# A nanobody against a DUF4334 domain-containing protein

A tyrosine on one strand of the target, a DUF4334 domain-containing protein from Actinomycetes, lay at the heart of this site. The starting nanobody, 121 residues long, met it with both framework and CDR3 residues. The structures and binding effects described here may be plausible, but all were computed and none measured.

Target: MCRALDKSGWYGKTFHSTMDAEPLICRAEDGTLFSDVELGGGKATLWNIEFRGEVTATMVYDGRAVFDHFKRLDDNTLMGIMNGRPELVLAGGEFFYFLLERV

Starting nanobody: QVQLVESGGGLVQAGGSLRLSCAASGYISSINYMGWFRQAPGKEREGVAAMKLSDGRQLYADSVKGRFTISRDKGKNTVYLQMDSLKPEDTATYYCAAFIYMGGVNSVSQWGQGTQVTVSS

Numbering runs sequentially along each chain, without an antibody scheme. The binder's Phe37, Val108 and Trp111 lay against that tyrosine, the target's Tyr97. Each step swapped binder residues in the parent sequence, the best design so far, and was compared with it.

## 1. R57E and S107W

The binder's Arg57, in CDR2, formed a salt bridge with the target's Asp74 and a hydrogen bond to its Thr77. Ser107, in CDR3, rested against the target's Phe96 and Phe98. Predicted binding was far weaker, with no reliable pose. Charge repulsion at 57 or crowding at 107 could have been responsible.

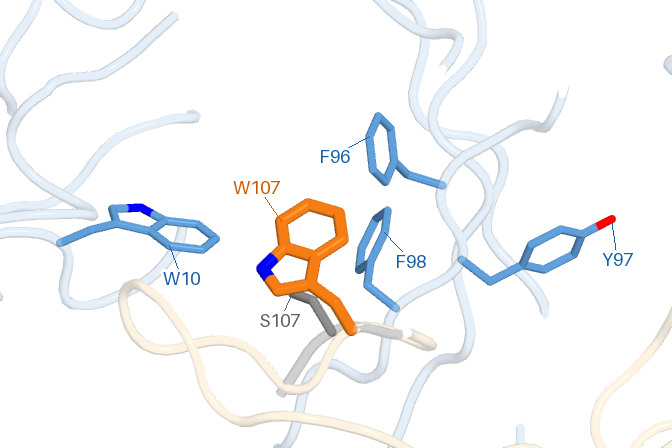
S107W beside the target's Trp10, Phe96 and Phe98, with the old side chain gray, the new one orange and target residues blue. Here and below, any dashes link polar atoms that lie close in one sampled model; the text counts only contacts that most of the models share.

## 2. N106F and V108Y

In CDR3, Asn106 and Val108 made backbone hydrogen bonds with the target's Leu99 and Tyr97, respectively, and Val108 also leaned on Tyr97. The pair was predicted to be neutral. The binder shifted and lost both bonds, while Phe106 met the target's Trp10, Phe96 and Phe98, and Tyr108 met Phe96. Aromatic packing may have offset the lost backbone pairing.

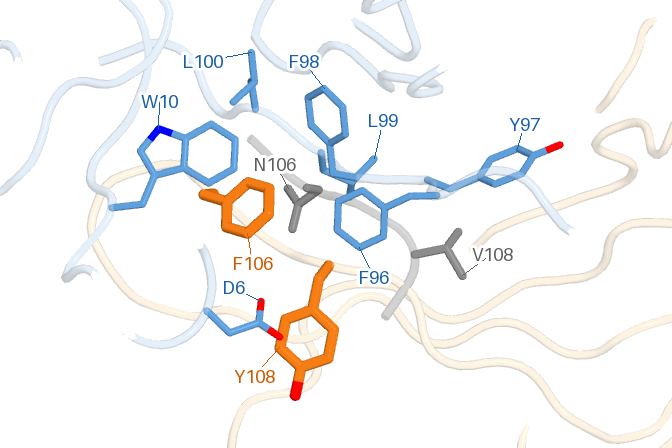
N106F and V108Y near the target's Trp10, Phe96 and Phe98, with the old binder laid onto the new pose.

## 3. F99N and S107N

The binder's Phe99, in CDR3, covered the target's Met79 and Leu99, while Ser107 touched its Phe96 and Phe98. Computed binding went down sharply, and the binder's placement became uncertain. Both amides probably suited these nonpolar surfaces poorly.

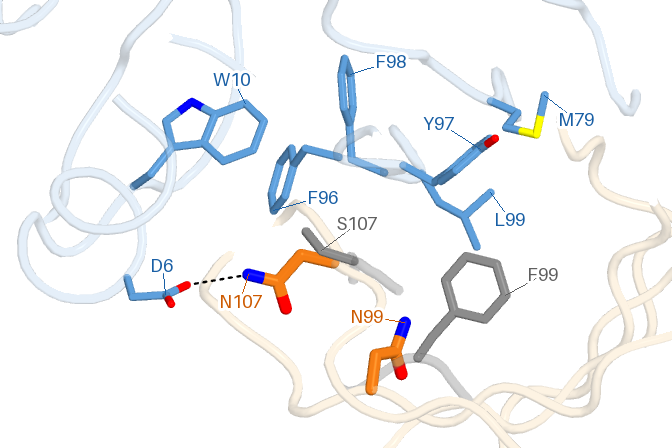
F99N and S107N with the target's Met79, Phe96, Phe98 and Leu99.

## 4. F99Y

This swap added a hydroxyl to the ring lying on the target's Met79 and Leu99. The modelled interaction was essentially unchanged. Tyr99 kept both contacts, presumably because the ring was preserved, and the binder's Val105 also reached the target's Leu100.

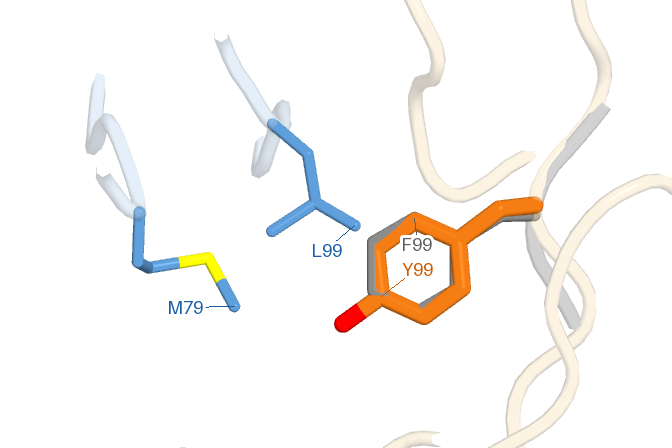
F99Y beside the target's Met79 and Leu99.

## 5. F99D and N106T

Both original residues touched the target's Leu99, Phe99 through packing and Asn106 through its backbone. Predicted binding was weaker, and no dependable pose emerged. A carboxylate against nonpolar residues is costly, though threonine may also have contributed.

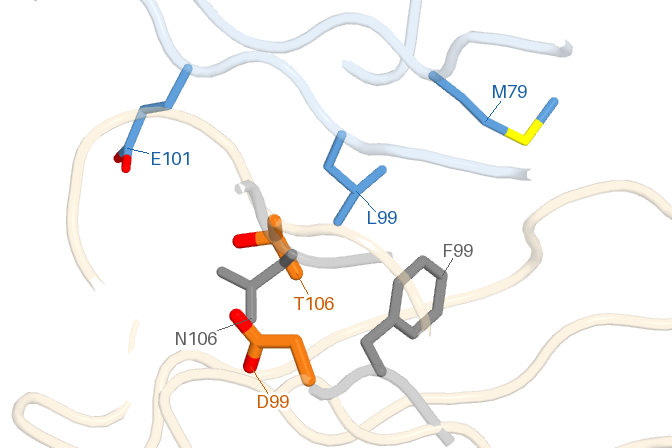
F99D and N106T near the target's Met79, Leu99 and Glu101.

## 6. R57F

An aromatic ring replaced the arginine that bonded to the target's Asp74 and Thr77. The swap was predicted to be strongly deleterious, leaving the complex poorly defined. Phenylalanine can make neither bond, which suggests that these polar links anchored CDR2.

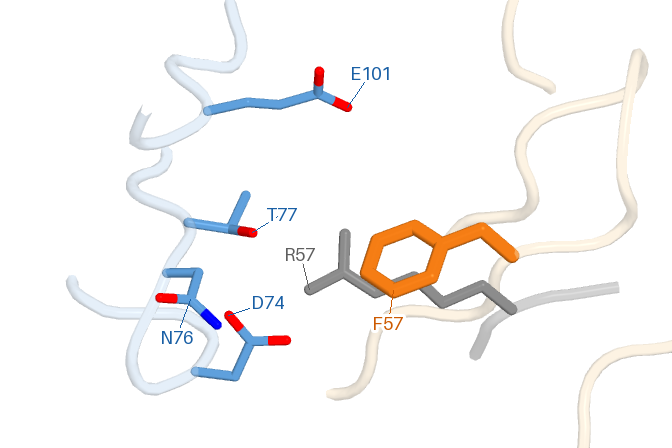
R57F near the target's Asp74, Thr77 and Glu101.

## 7. R57F and L59D

Alongside Arg57, the partner of the target's Asp74, the binder's Leu59 packed against the target's Leu73 and Thr77. The modelled interaction got much weaker, without a trustworthy pose. R57F alone had done as much, so the effect of L59D stayed unknown.

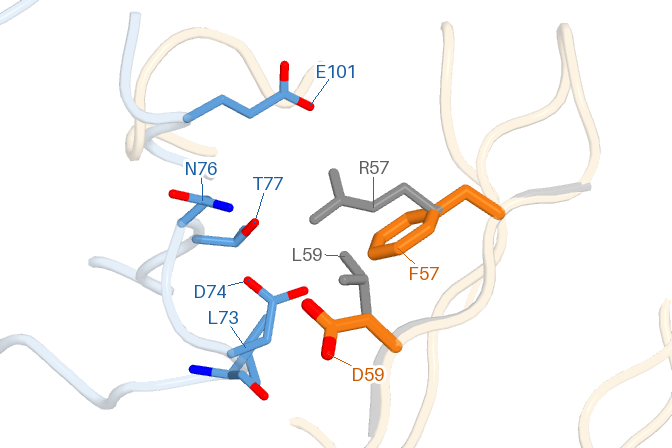
R57F and L59D near the target's Leu73, Asp74 and Thr77, with the variant laid onto the earlier pose.

## 8. F99V

A smaller hydrophobic residue replaced the ring over the target's Met79 and Leu99. Computed binding went down, and the pose was doubtful. Valine was probably too short to cover that patch.

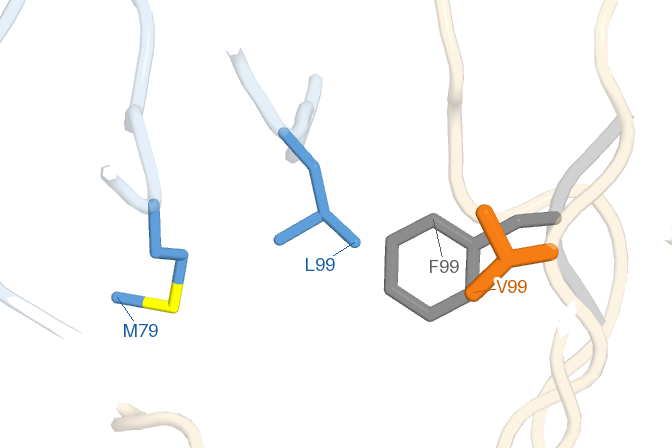
F99V beside the target's Met79 and Leu99.

## 9. V108Y

Val108, which both packed and hydrogen-bonded with the target's Tyr97, was now swapped alone. Predicted binding stayed about level. The binder shifted, Tyr108 moved to the target's Phe96, and the binder's Phe99 picked up Tyr97 and Phe98. As in step 2, the binder's Arg45 lost its hydrogen bond to Tyr97, so this swap seemed sufficient to rearrange the interface.

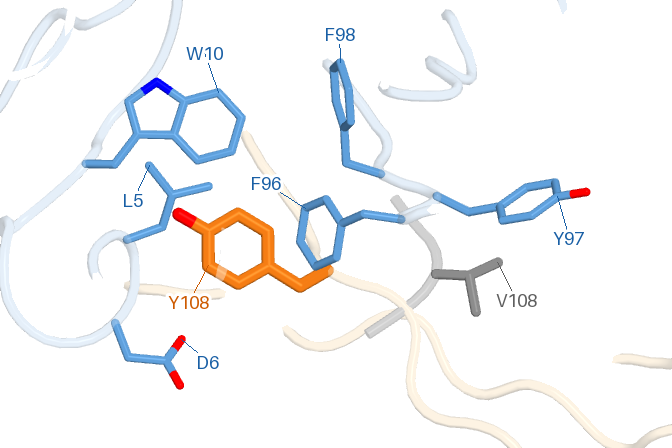
V108Y near the target's Phe96, Tyr97 and Phe98, with the old binder laid onto the new pose.

## 10. F99A and V108F

Phe99 had covered the target's Met79 and Leu99, and Val108 its Tyr97. Together the swaps were predicted to be neutral. Ala99 made no lasting contact, but Phe108 reached all three target residues and kept the backbone bond to Tyr97. The new ring apparently took over the old one's job.

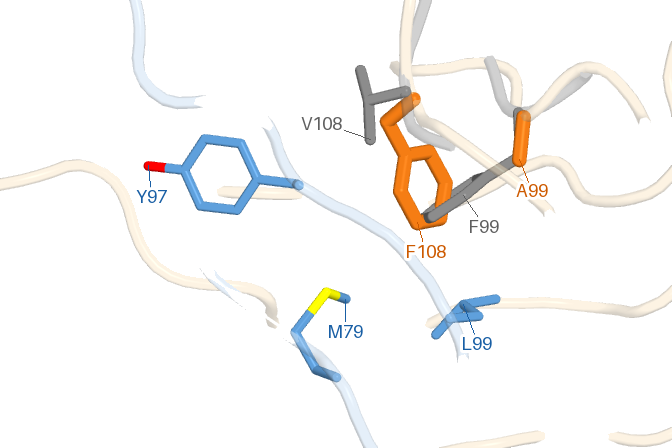
F99A and V108F with the target's Met79, Tyr97 and Leu99.

## 11. S107N

The serine against the target's Phe96 and Phe98 became asparagine. Computed binding fell steeply, and no convincing pose was found. The amide was probably too large or too polar for this spot, and could by itself have explained step 3.

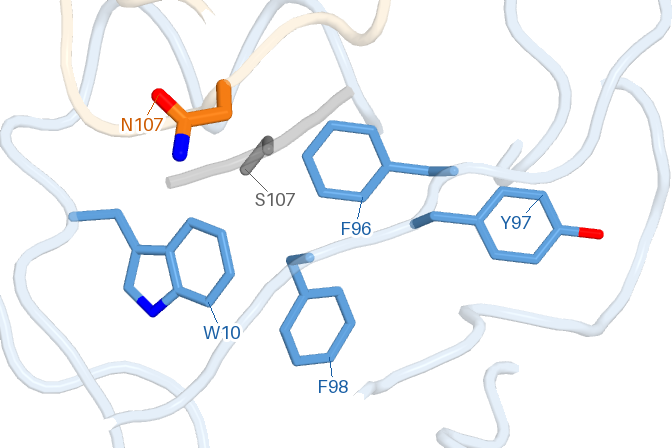
S107N near the target's Phe96 and Phe98, with the variant laid onto the earlier pose.

## 12. F99A and M102R

In CDR3, Phe99 lay on the target's Met79 and Leu99, and Met102 on its Phe96. The modelled interaction got weaker, and its geometry was uncertain. No ring at 108 stood in for Phe99 this time, although the new charge could also have mattered.

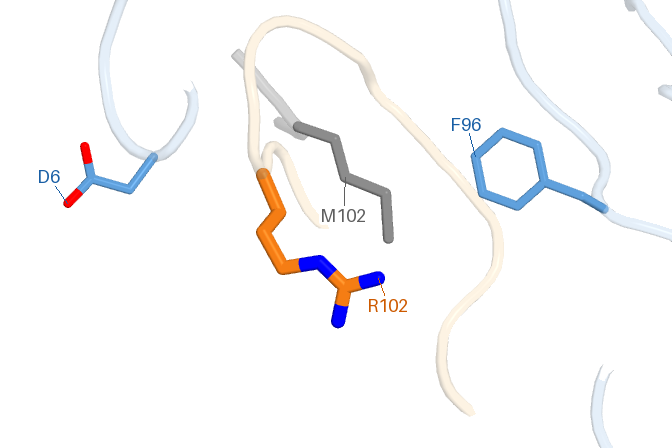
M102R near the target's Asp6 and Phe96.

## 13. F99H

Histidine put a smaller, polar ring in place of the one on the target's Met79 and Leu99. Predicted binding was much weaker, with no settled pose. Aromaticity alone did not seem enough, and the patch probably needed a broad nonpolar face.

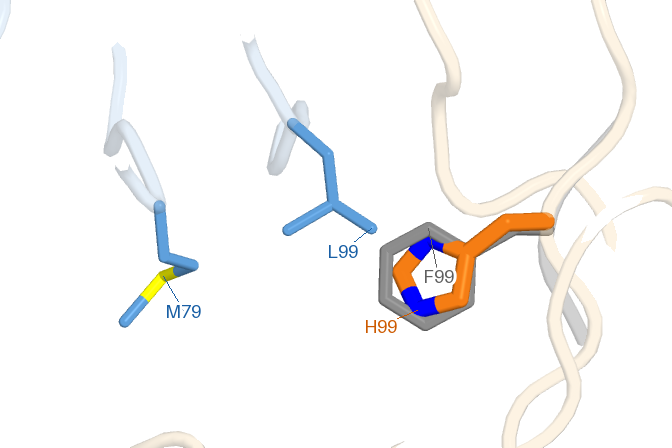
F99H beside the target's Met79 and Leu99.

## 14. F99K

Lysine replaced the same ring over the target's Met79 and Leu99. This was predicted to be highly deleterious, and the binder could not be placed reliably. A flexible, charged chain was likely a poor cover for hydrophobic residues.

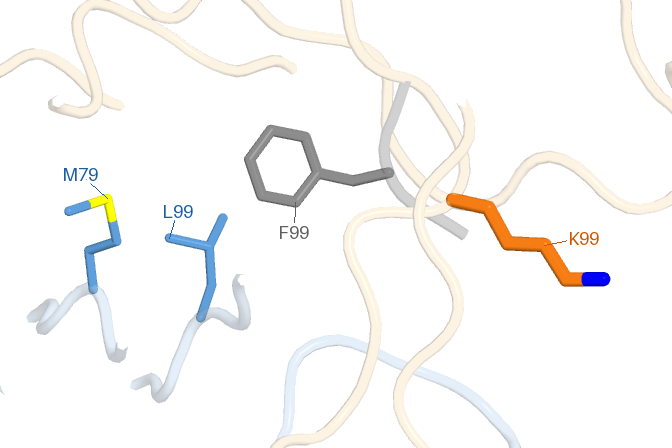
F99K beside the target's Met79 and Leu99.

## 15. N106I

Asn106 had engaged the target's Leu99 only through its backbone. With isoleucine, computed binding went down and the pose became unclear. Branching next to the backbone, shared with threonine in step 5, may have disturbed the loop.

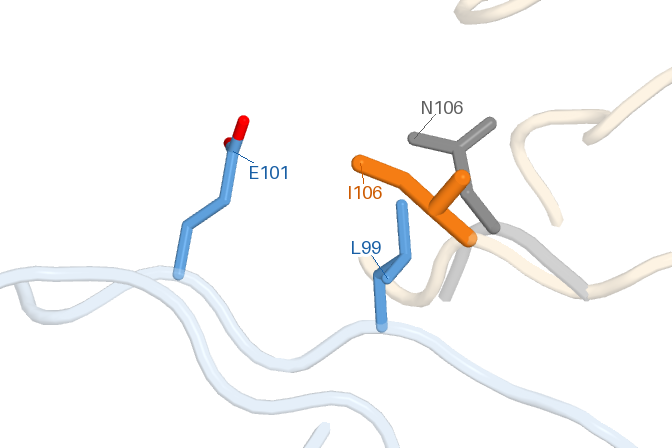
N106I near the target's Leu99 and Glu101.

## 16. S30D and S107A

Ser30, in CDR1, had no stable contact, while Ser107 touched the target's Phe96 and Phe98. The pair was predicted to be beneficial and was carried into the parent sequence. Ala107 kept both contacts, and Asp30 still made none. A small nonpolar side chain plausibly suited the two rings, but neither swap was tested alone.

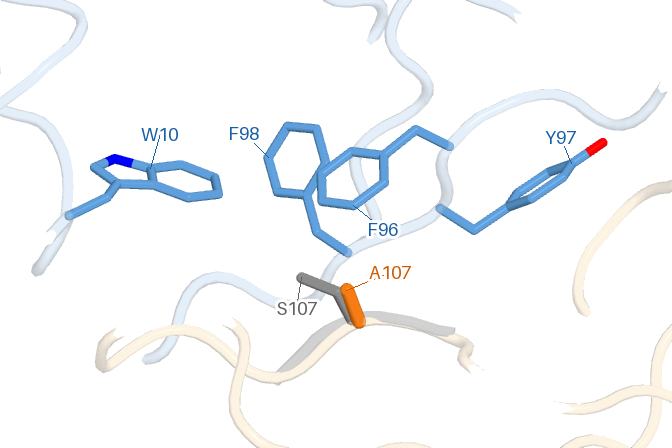
S107A beside the target's Trp10, Phe96 and Phe98.

## 17. N106S

Serine shortened the residue whose backbone paired with the target's Leu99. The modelled interaction got stronger, and the swap joined the parent sequence. That bond survived, while the binder's Arg57 gained a salt bridge to the target's Glu101, and Met102 reached the target's Leu5 and Trp10. The smaller side chain may have let the loop settle differently.

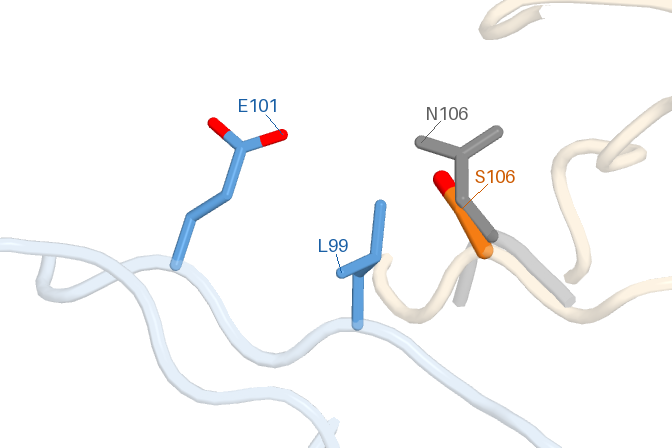
N106S near the target's Leu99 and Glu101.

## 18. G104A

Gly104, in CDR3, had made a backbone hydrogen bond with the target's Trp10. Computed binding went up greatly, and the parent sequence took on the swap. Ala104 instead formed backbone bonds with the target's Tyr11 and Glu101 and packed against its Tyr11 and Val103. The methyl group probably filled a small space and steadied the loop, outweighing lost contacts such as the binder's Phe99 with the target's Met79.

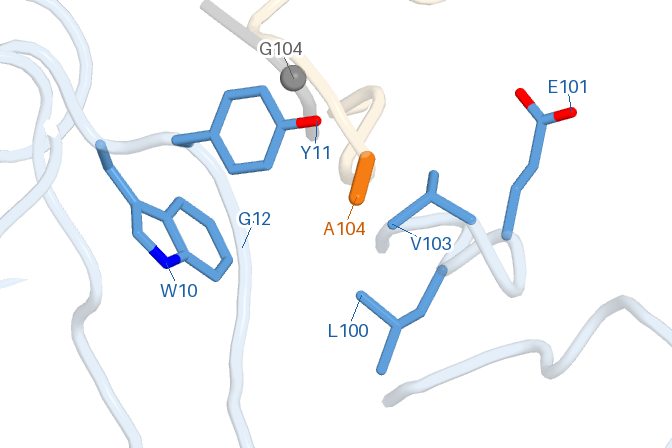
G104A among the target's Trp10, Tyr11, Glu101 and Val103.

## 19. L59F and S106Y

Leu59 packed against the target's Leu73, Thr77 and Leu99, and Ser106 paired with the backbone of that Leu99. Predicted binding was far weaker, so the parent sequence stood. Phe59 touched only the target's Leu73 and Asp74, while Tyr106 kept the backbone bond and added contacts with Leu99 and Glu101. Poorer packing at 59 may have contributed, but the contacts did not explain so large a drop.

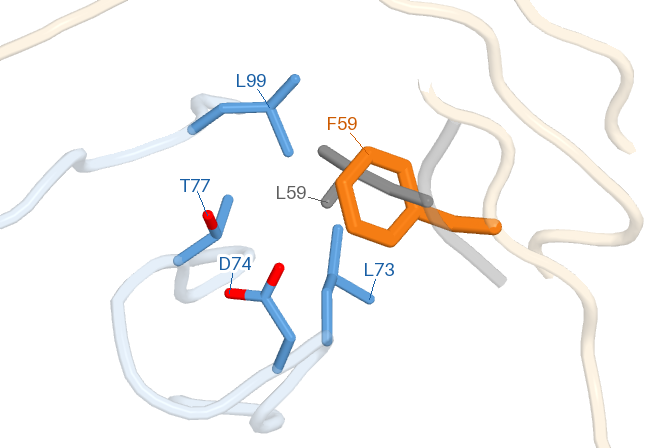
L59F near the target's Leu73, Asp74, Thr77 and Leu99.

## What this target wants from a binder

The best design came from step 18 and carried S30D, G104A, N106S and S107A. Its interface was confidently modelled, and its predicted binding was far stronger than at the start.

Final nanobody: QVQLVESGGGLVQAGGSLRLSCAASGYISDINYMGWFRQAPGKEREGVAAMKLSDGRQLYADSVKGRFTISRDKGKNTVYLQMDSLKPEDTATYYCAAFIYMGAVSAVSQWGQGTQVTVSS

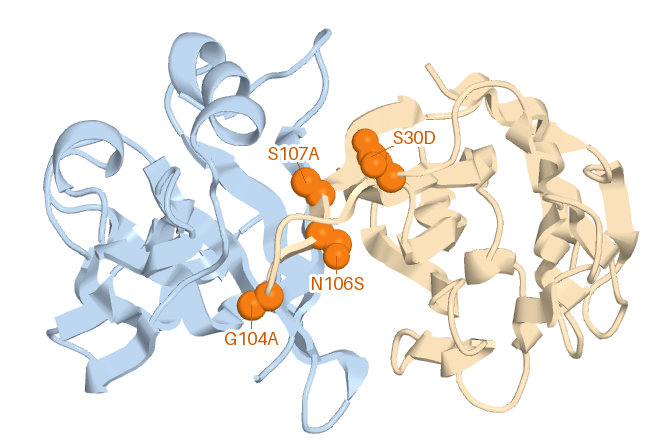
The final complex, with the target pale blue, the binder pale orange and the changed side chains as orange spheres.

The predictions favored a CDR3 that paired its backbone with the target's Tyr97, Leu99, Glu101 and Tyr11. Small side chains suited that stretch: alanine at 104, serine at 106 and alanine at 107, the last tested only alongside S30D. They also favored a broad hydrophobic ring near the target's Leu99, supplied by phenylalanine or tyrosine at binder position 99, or by phenylalanine at 108 when 99 was alanine.

In CDR2, the preferred design kept Arg57 against the target's Asp74 and Glu101, with Leu59 on the nearby nonpolar surface. The framework's Phe37, Arg45 and Trp111 surrounded the target's Tyr97, but were never varied. The predictions argued against losing Arg57, against histidine, lysine or an uncompensated small residue at 99, and against isoleucine at 106 or asparagine at 107.